The target is a threonine transporter from Pseudoalteromonas, or possibly one domain of it.

Target sequence: MDKVKIFNTDVEAGLRSISLLNAIYPESMGFEDLLKFDYILIYSGDFEGPDSLHPQLPNRKGELAVRRSLVREGIALMKKFGMIQSKCRKGGIFYSATEEVEPFLKLMKSEYSAKLKDNSIWCANNIAFLKKANLNVLFKD

Starting minibinder: MSEEERERREKRRRLLEIAYNYGPEIGEFIERFLDKYGDELLDSEPFIEIYLVLLEDYARSKSN

Folding the sequences together gives this model.
Amino acid sequence: MDKVKIFNTDVEAGLRSISLLNAIYPESMGFEDLLKFDYILIYSGDFEGPDSLHPQLPNRKGELAVRRSLVREGIALMKKFGMIQSKCRKGGIFYSATEEVEPFLKLMKSEYSAKLKDNSIWCANNIAFLKKANLNVLFKD
Amino acid sequence: MSEEERERREKRRRLLEIAYNYGPEIGEFIERFLDKYGDELLDSEPFIEIYLVLLEDYARSKSN
Repeated sequence: MDKVKIFNTDVEAGLRSISLLNAIYPESMGFEDLLKFDYILIYSGDFEGPDSLHPQLPNRKGELAVRRSLVREGIALMKKFGMIQSKCRKGGIFYSATEEVEPFLKLMKSEYSAKLKDNSIWCANNIAFLKKANLNVLFKD
Repeated sequence: MSEEERERREKRRRLLEIAYNYGPEIGEFIERFLDKYGDELLDSEPFIEIYLVLLEDYARSKSN
């Protein structure tokens, strides 16, 4: 097995979050929606979207629990870095990208980063449809 | 100038030297970001982590 790094860390979750939020800029999204779209973003092929970022794995429930923690930490990291801003509204806390995100993402040109941005744009263009995605897809193991 | 300020200036110099060696657009972004938000970011673990990720992504784009 190669030593190629497969980053599923809070930094990577933060990068996926800013990519998604930038694609819907200047709109905002609550945490539960961010978590839902993080899953959809990674496995977009399961939702009739572009090729998935990761291969499908058998145990999605365990991975979703870990992903919730990583997404929460990634958002916190990106807030400290000035890439995500939050506002408290009726209904909870909502997150949006800052103006710093676009120039940062333009520098990220790896094949993985390009797919991430494409999948994020697809999510943004299909947000109403994807918000209706039922939970059966998330538990389809 | 304080010892902390001298150390931060040296750290800024080294980080920018590395970034510019990867590519001028990386160096320019990091330099502009530090100019705008302050060199105190150099003491921020979140900033350093993001800086390293950007460099690694850029290096991978040259390999692909």

All structures and binding changes here are computed predictions, not measurements.

## Variant 1: position 33

The binder's Phe33 packs against the target's Phe81. What does Phe33→Tyr do?

Result: Predicted binding is stronger, and this variant becomes the incumbent. Tyr33 keeps the packing, reaches the target's Glu100 and hydrogen-bonds to the Phe81 backbone. The added hydroxyl probably accounts for the gain.

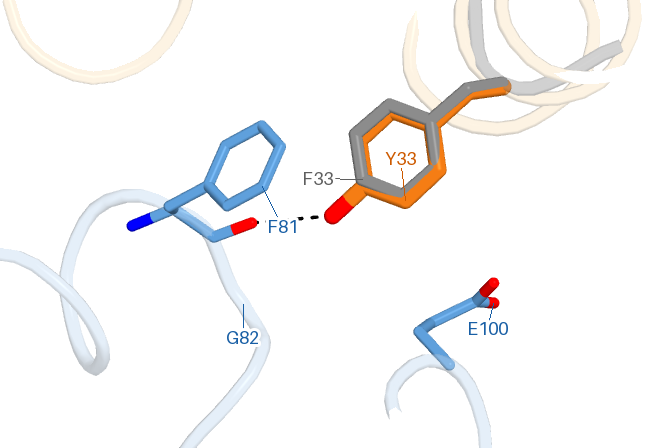
Phe33→Tyr, with the old side chain in gray, the new in orange, and target residues Phe81, Gly82 and Glu100 in blue. In every panel, a dashed line is a polar contact in that particular model; the text goes by what most predictions agree on, which may be fewer bonds.

## Variant 2: position 58

The binder's Tyr58 only grazes the target's Leu107. Does Tyr58→Phe matter?

Result: Predicted binding is essentially unchanged, so the incumbent stays. Phe58 makes no lasting target contact, and this peripheral hydroxyl seems dispensable.

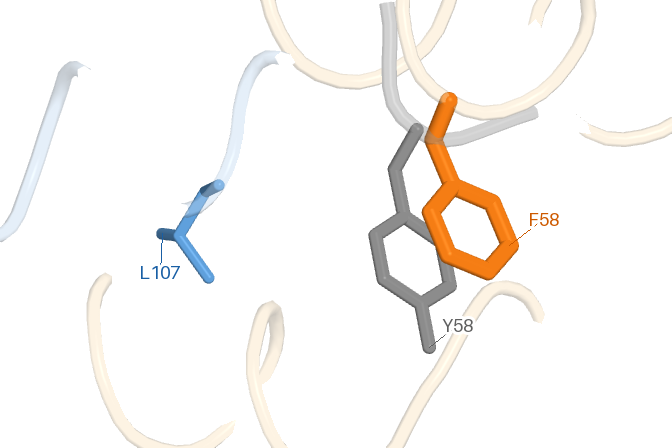
Tyr58→Phe beside the target's Leu107.

## Variant 3: positions 29 and 33

The binder's Phe29 rests on the target's Pro103, Phe104 and Leu107, while Tyr33 bonds to the Phe81 backbone. What about Phe29→Tyr with Tyr33→Phe?

Result: The pair weakens predicted binding. Tyr29 keeps the same partners, and Phe33 still packs but cannot hydrogen-bond. Undoing the first substitution could explain the loss, leaving Tyr29's own effect unknown.

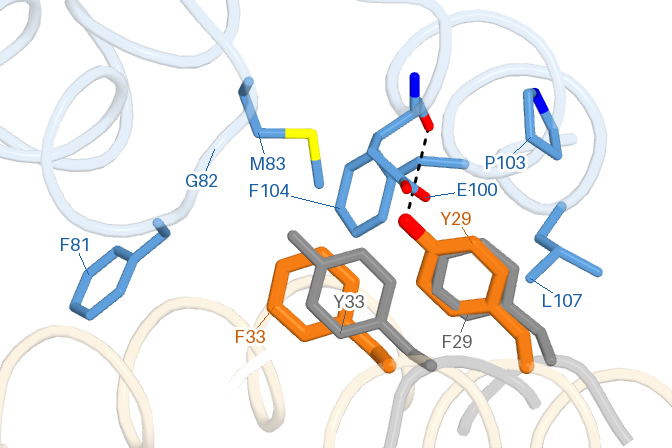
Phe29→Tyr and Tyr33→Phe with target residues including Phe81, Glu100, Pro103, Phe104 and Leu107.

## Variant 4: position 33

Besides its hydrogen bond, the binder's Tyr33 packs on the target's Phe81 and Glu100. How does Tyr33→Leu fare?

Result: Predicted binding is weaker. Leu33 loses steady contact with the target, although the binder's Leu41 now touches Phe81. Leucine likely lacks both the reach and the polar tip this site favors.

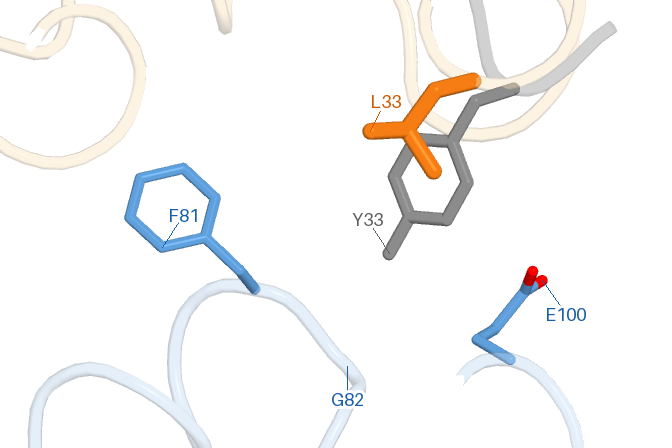
Tyr33→Leu near the target's Phe81, Gly82 and Glu100.

## Variant 5: positions 33 and 57

The binder's Asp57 packs on the target's Met108 and Ser110, hydrogen-bonding to the Lys109 and Ser110 backbone and to the Ser110 and Ser113 side chains. Tyr33 holds Phe81 and Glu100. What follows from Tyr33→Met plus Asp57→Tyr?

Result: Predicted binding is far weaker, and the complex cannot be modelled reliably. Both substitutions remove hydrogen-bonding groups that engaged the target, so neither can take the blame alone.

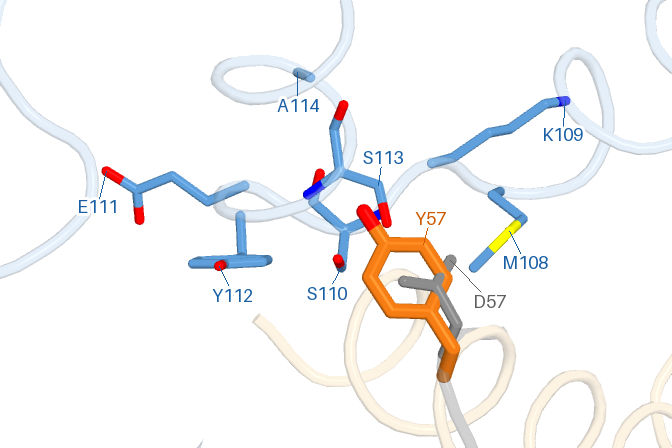
Asp57→Tyr, laid onto the earlier design's pose, beside target residues Met108 through Ala114.

## Variant 6: position 25

The binder's Glu25 leans on the target's Leu107. What does shortening it with Glu25→Asp change?

Result: Predicted binding holds level, and the incumbent remains. Asp25 still touches Leu107 and adds a salt bridge to the target's Lys109. Such pairs often yield little when water competes for both charges, which may apply here.

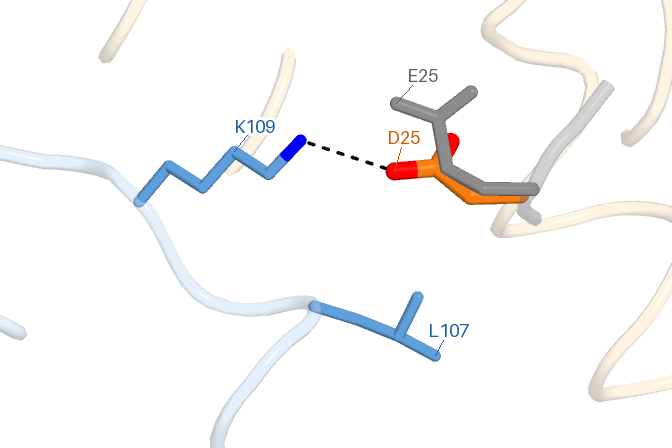
Glu25→Asp with the target's Leu107 and Lys109.

## Variant 7: position 32

The binder's Arg32 has no persistent target contact. What is the effect of Arg32→Gln?

Result: Binding is predicted to be weaker. Gln32 has no steady partner either, so contacts don't explain the drop. Losing positive charge near the target's Glu100 is one possibility.

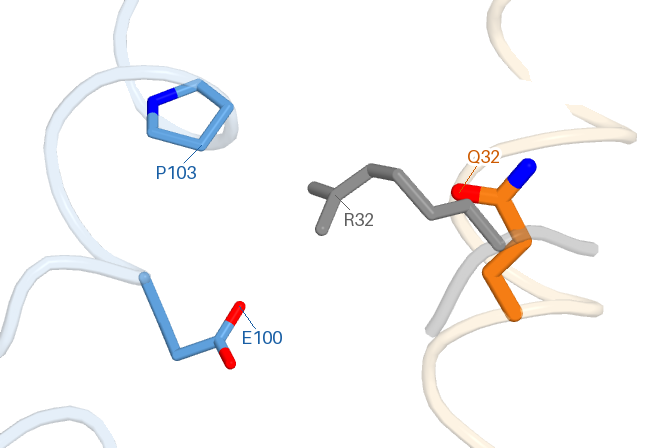
Arg32→Gln near the target's Glu100 and Pro103.

## Variant 8: positions 46 and 49

The binder's Pro46 touches the target's Leu77 and Lys80. Its Glu49 packs on Val11, close to the similarly charged Asp10. How do Pro46→Ala and Glu49→Arg do together?

Result: Predicted binding strengthens, and both substitutions enter the incumbent. Arg49 keeps Val11 and forms a salt bridge with Asp10. Ala46 packs on Leu77 and Phe81, while the binder's Tyr33 stops packing on Phe81. Turning repulsion into attraction plausibly helps, but the two substitutions are never tested separately.

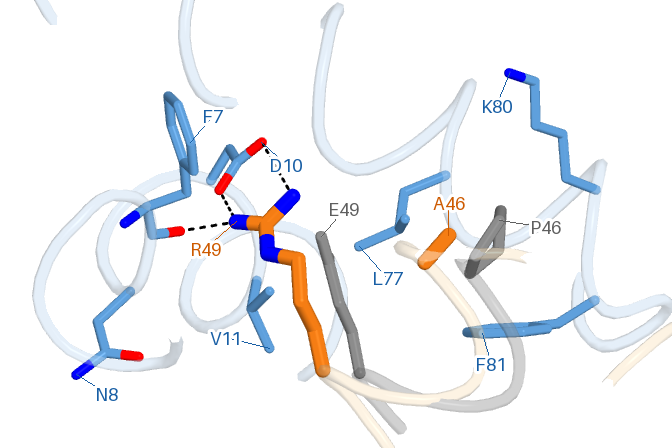
Glu49→Arg and Pro46→Ala with target residues including Asp10, Val11, Leu77, Lys80 and Phe81.

## Variant 9: position 52

The binder's Leu52 touches Val4, near the target's N-terminus. Does Leu52→Arg make a difference?

Result: Predicted binding stays about the same, and the incumbent stands. Arg52 has no steady target partner, suggesting that the Val4 contact contributes little.

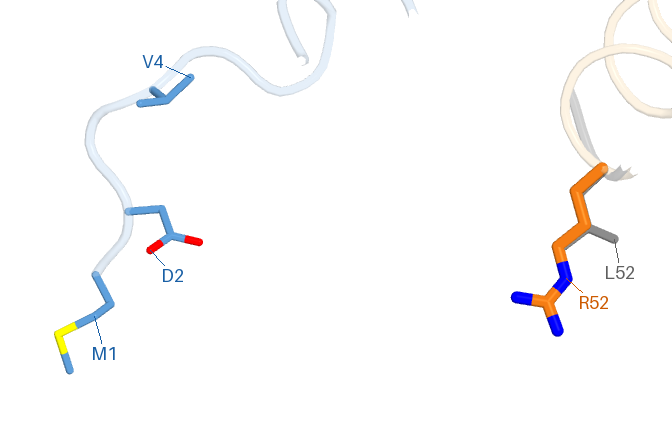
Leu52→Arg near the target's Met1, Asp2 and Val4.

## Variant 10: position 44

Ser44, in a binder loop, just brushes the target's Phe81. What happens with Ser44→Phe?

Result: Much weaker binding is predicted. Phe44 finds no lasting contact, and the binder's Ala46 shifts from the target's Leu77 to Lys80. The bulky ring may disturb the loop and the helix after it, though the contacts hardly explain so large a loss.

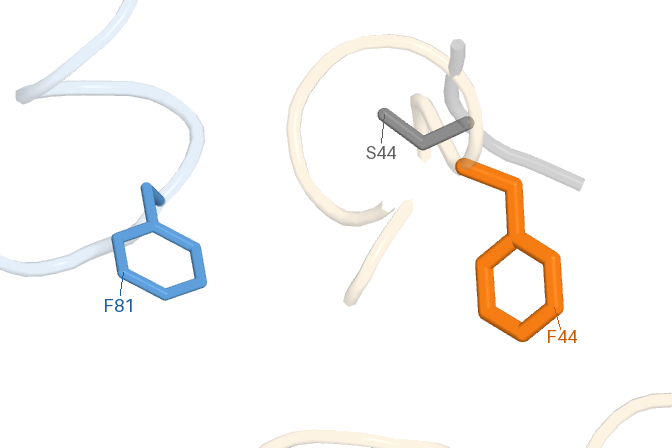
Ser44→Phe beside the target's Phe81.

## Variant 11: position 33

In the incumbent, Tyr33 bonds to the target's Phe81 backbone and packs on Met83 and Glu100. How does Tyr33→Ile compare?

Result: Predicted binding weakens. Ile33 packs on Phe81 and Glu100, and the binder's Arg32 gains a salt bridge to Glu100. As with phenylalanine and leucine, the missing hydrogen bond is the likely cost.

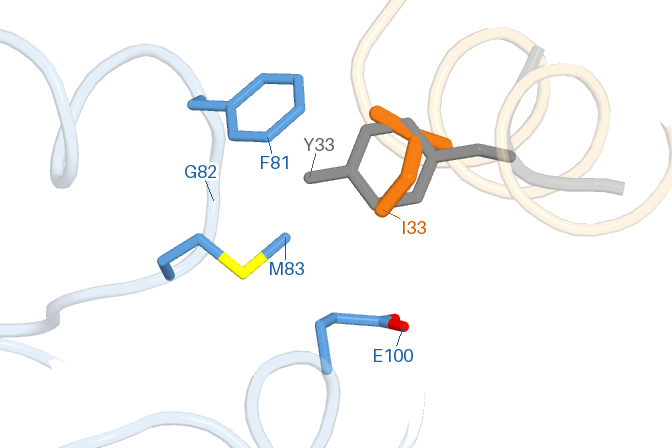
Tyr33→Ile with the target's Phe81, Gly82, Met83 and Glu100.

## Variant 12: positions 29 and 50

The binder's Phe29 covers the target's Pro103, Phe104 and Leu107, and its Ile50 sits among Leu77, Met78, Phe81 and Phe104. What comes of Phe29→Ile with Ile50→Phe?

Result: The combination gives weaker predicted binding. Ile29 keeps its partners, while Phe50 leaves Leu77 and adds Val11, Leu15 and Met83. Neighbors adjust too, with the binder's Leu54 trading Leu107 for Met108. Crowding at 50 or a smaller surface at 29 could be responsible.

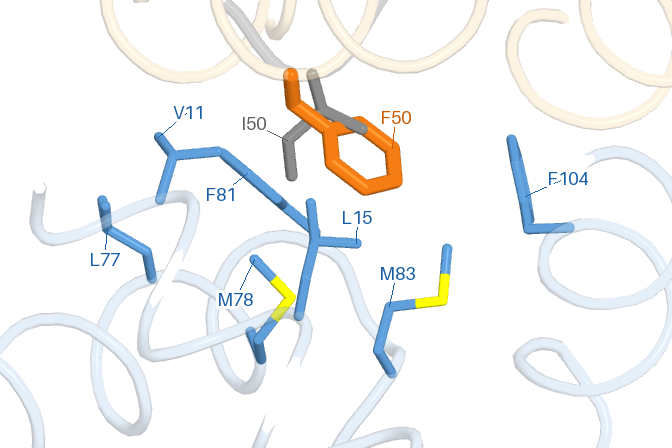
Ile50→Phe among target residues including Val11, Leu15, Met78, Phe81 and Phe104.

## Variant 13: position 57

The binder's Asp57 hydrogen-bonds to the target's Lys109, Ser110 and Ser113. What does Asp57→Leu do on its own?

Result: Predicted binding becomes far weaker, with no trustworthy placement of the binder. Leucine is similar in shape but cannot accept hydrogen bonds. Together with the Asp57→Tyr variant, this suggests that the compact carboxylate anchors the interface.

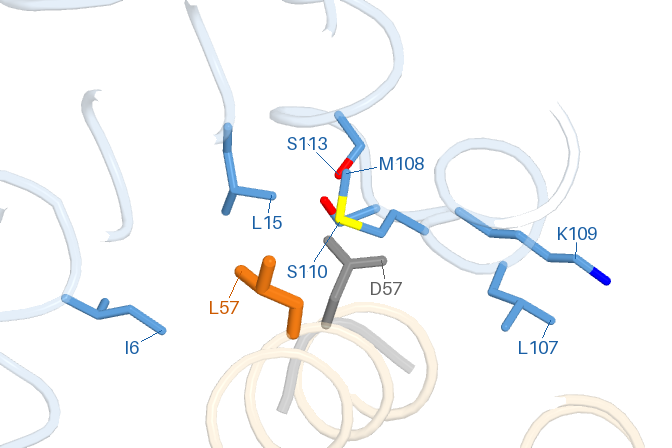
Asp57→Leu with target residues including Met108, Lys109, Ser110 and Ser113.

## Variant 14: position 47

The binder's Phe47 packs against the target's Phe81. How does Phe47→Leu fare?

Result: Predicted binding is much weaker. Leu47 still touches Phe81, so the contacts leave the loss unexplained. Its branched side chain may fit that ring less well.

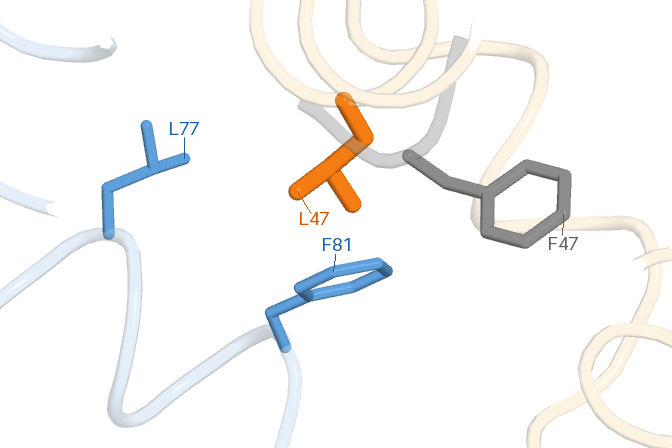
Phe47→Leu beside the target's Leu77 and Phe81.

## Variant 15: position 53

The binder's Val53 touches the target's Val11. What does the larger side chain in Val53→Leu do?

Result: There is no real change in predicted binding, so Val53 stays. Leu53 also reaches the target's Leu15 and Met108, but these contacts apparently bring no net benefit.

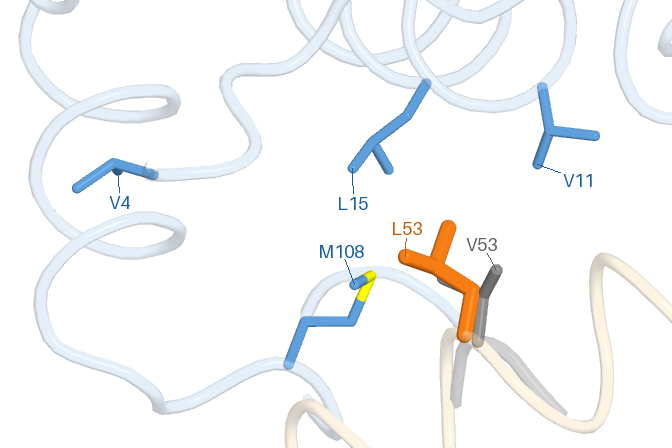
Val53→Leu with the target's Val4, Val11, Leu15 and Met108.

## Variant 16: position 47

The binder's Phe47 still lies against the target's Phe81. What about Phe47→Gln?

Result: Stronger binding is predicted, making this the incumbent. Gln47 packs on Lys80 and Phe81 and hydrogen-bonds to the Leu77 backbone. The binder's Tyr33 regains its Phe81 packing, Tyr37 meets Gly82, and Leu41 meets Lys80. Glutamine's advantage probably lies in a backbone bond that neither phenylalanine nor leucine can offer.

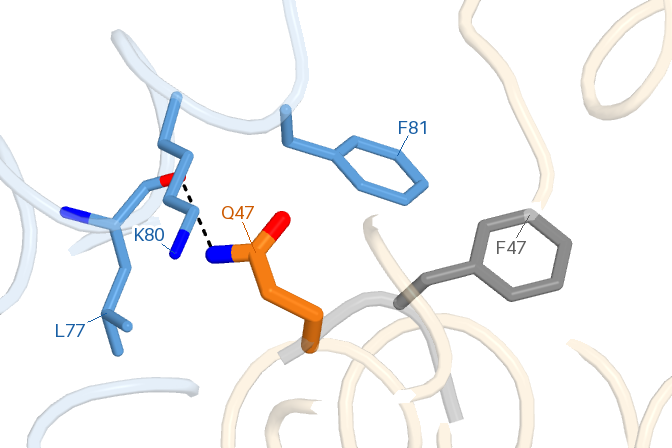
Phe47→Gln with the target's Leu77, Lys80 and Phe81.

## Variant 17: position 50

The binder's Ile50 now nestles among the target's Val11, Met78, Phe81 and Phe104. Does moving its branch point with Ile50→Leu matter?

Result: Predicted binding is far weaker. Leu50 keeps those partners and adds Leu15, and the binder's Glu25 pairs with Lys109. However, Tyr33, Tyr37 and Leu41 lose the packing they just gained. Isoleucine's shape seems to seat the whole binder better.

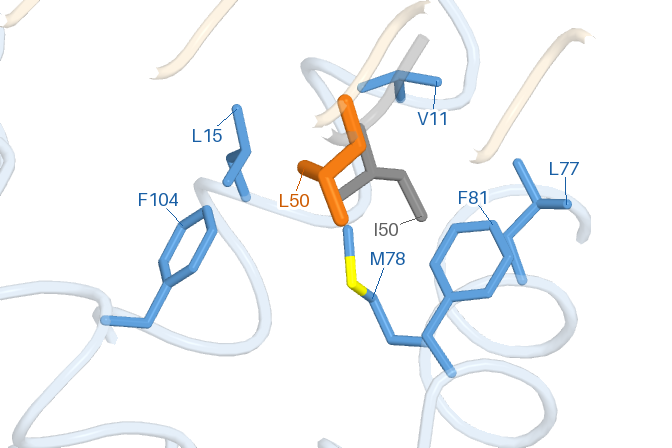
Ile50→Leu among the target's Val11, Leu15, Leu77, Met78, Phe81 and Phe104.

## What this target wants

The best design is variant 16, carrying Phe33→Tyr, Pro46→Ala, Phe47→Gln and Glu49→Arg. Its interface is confidently modelled, and its predicted binding is far stronger than the starting design's.

Final sequence: MSEEERERREKRRRLLEIAYNYGPEIGEFIERYLDKYGDELLDSEAQIRIYLVLLEDYARSKSN

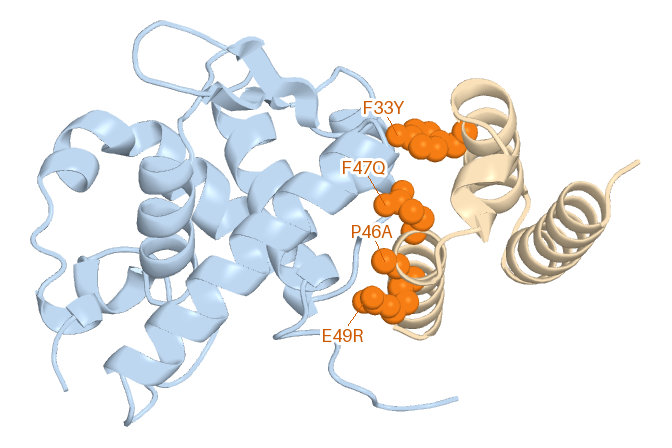
The final complex, with the target in pale blue, the binder in pale orange and side chains that differ from the start as orange spheres.

The predictions favor a fitted hydrophobic center, with the binder's Phe29, Ile50 and Leu54 covering the target's surface around Phe104. Position 50 prefers isoleucine even to leucine.

Around that center, they favor polar groups that reach the target's backbone: Tyr33 to Phe81, Gln47 to Leu77, and Asp57 to the Lys109–Ser110 loop. Arg49 opposite the target's Asp10 also looks favorable, though it is tested only alongside Ala46. The binder's Lys36 and Tyr37 engage Glu100 throughout the start and final designs but are never varied.

The predictions argue against purely hydrophobic side chains at binder positions 33 and 57, leucine at 47, a bulky ring at 44, and trading Arg32 for glutamine. Positions 25, 52, 53 and 58 tolerate the substitutions tried, and extra contacts alone do not reliably strengthen predicted binding.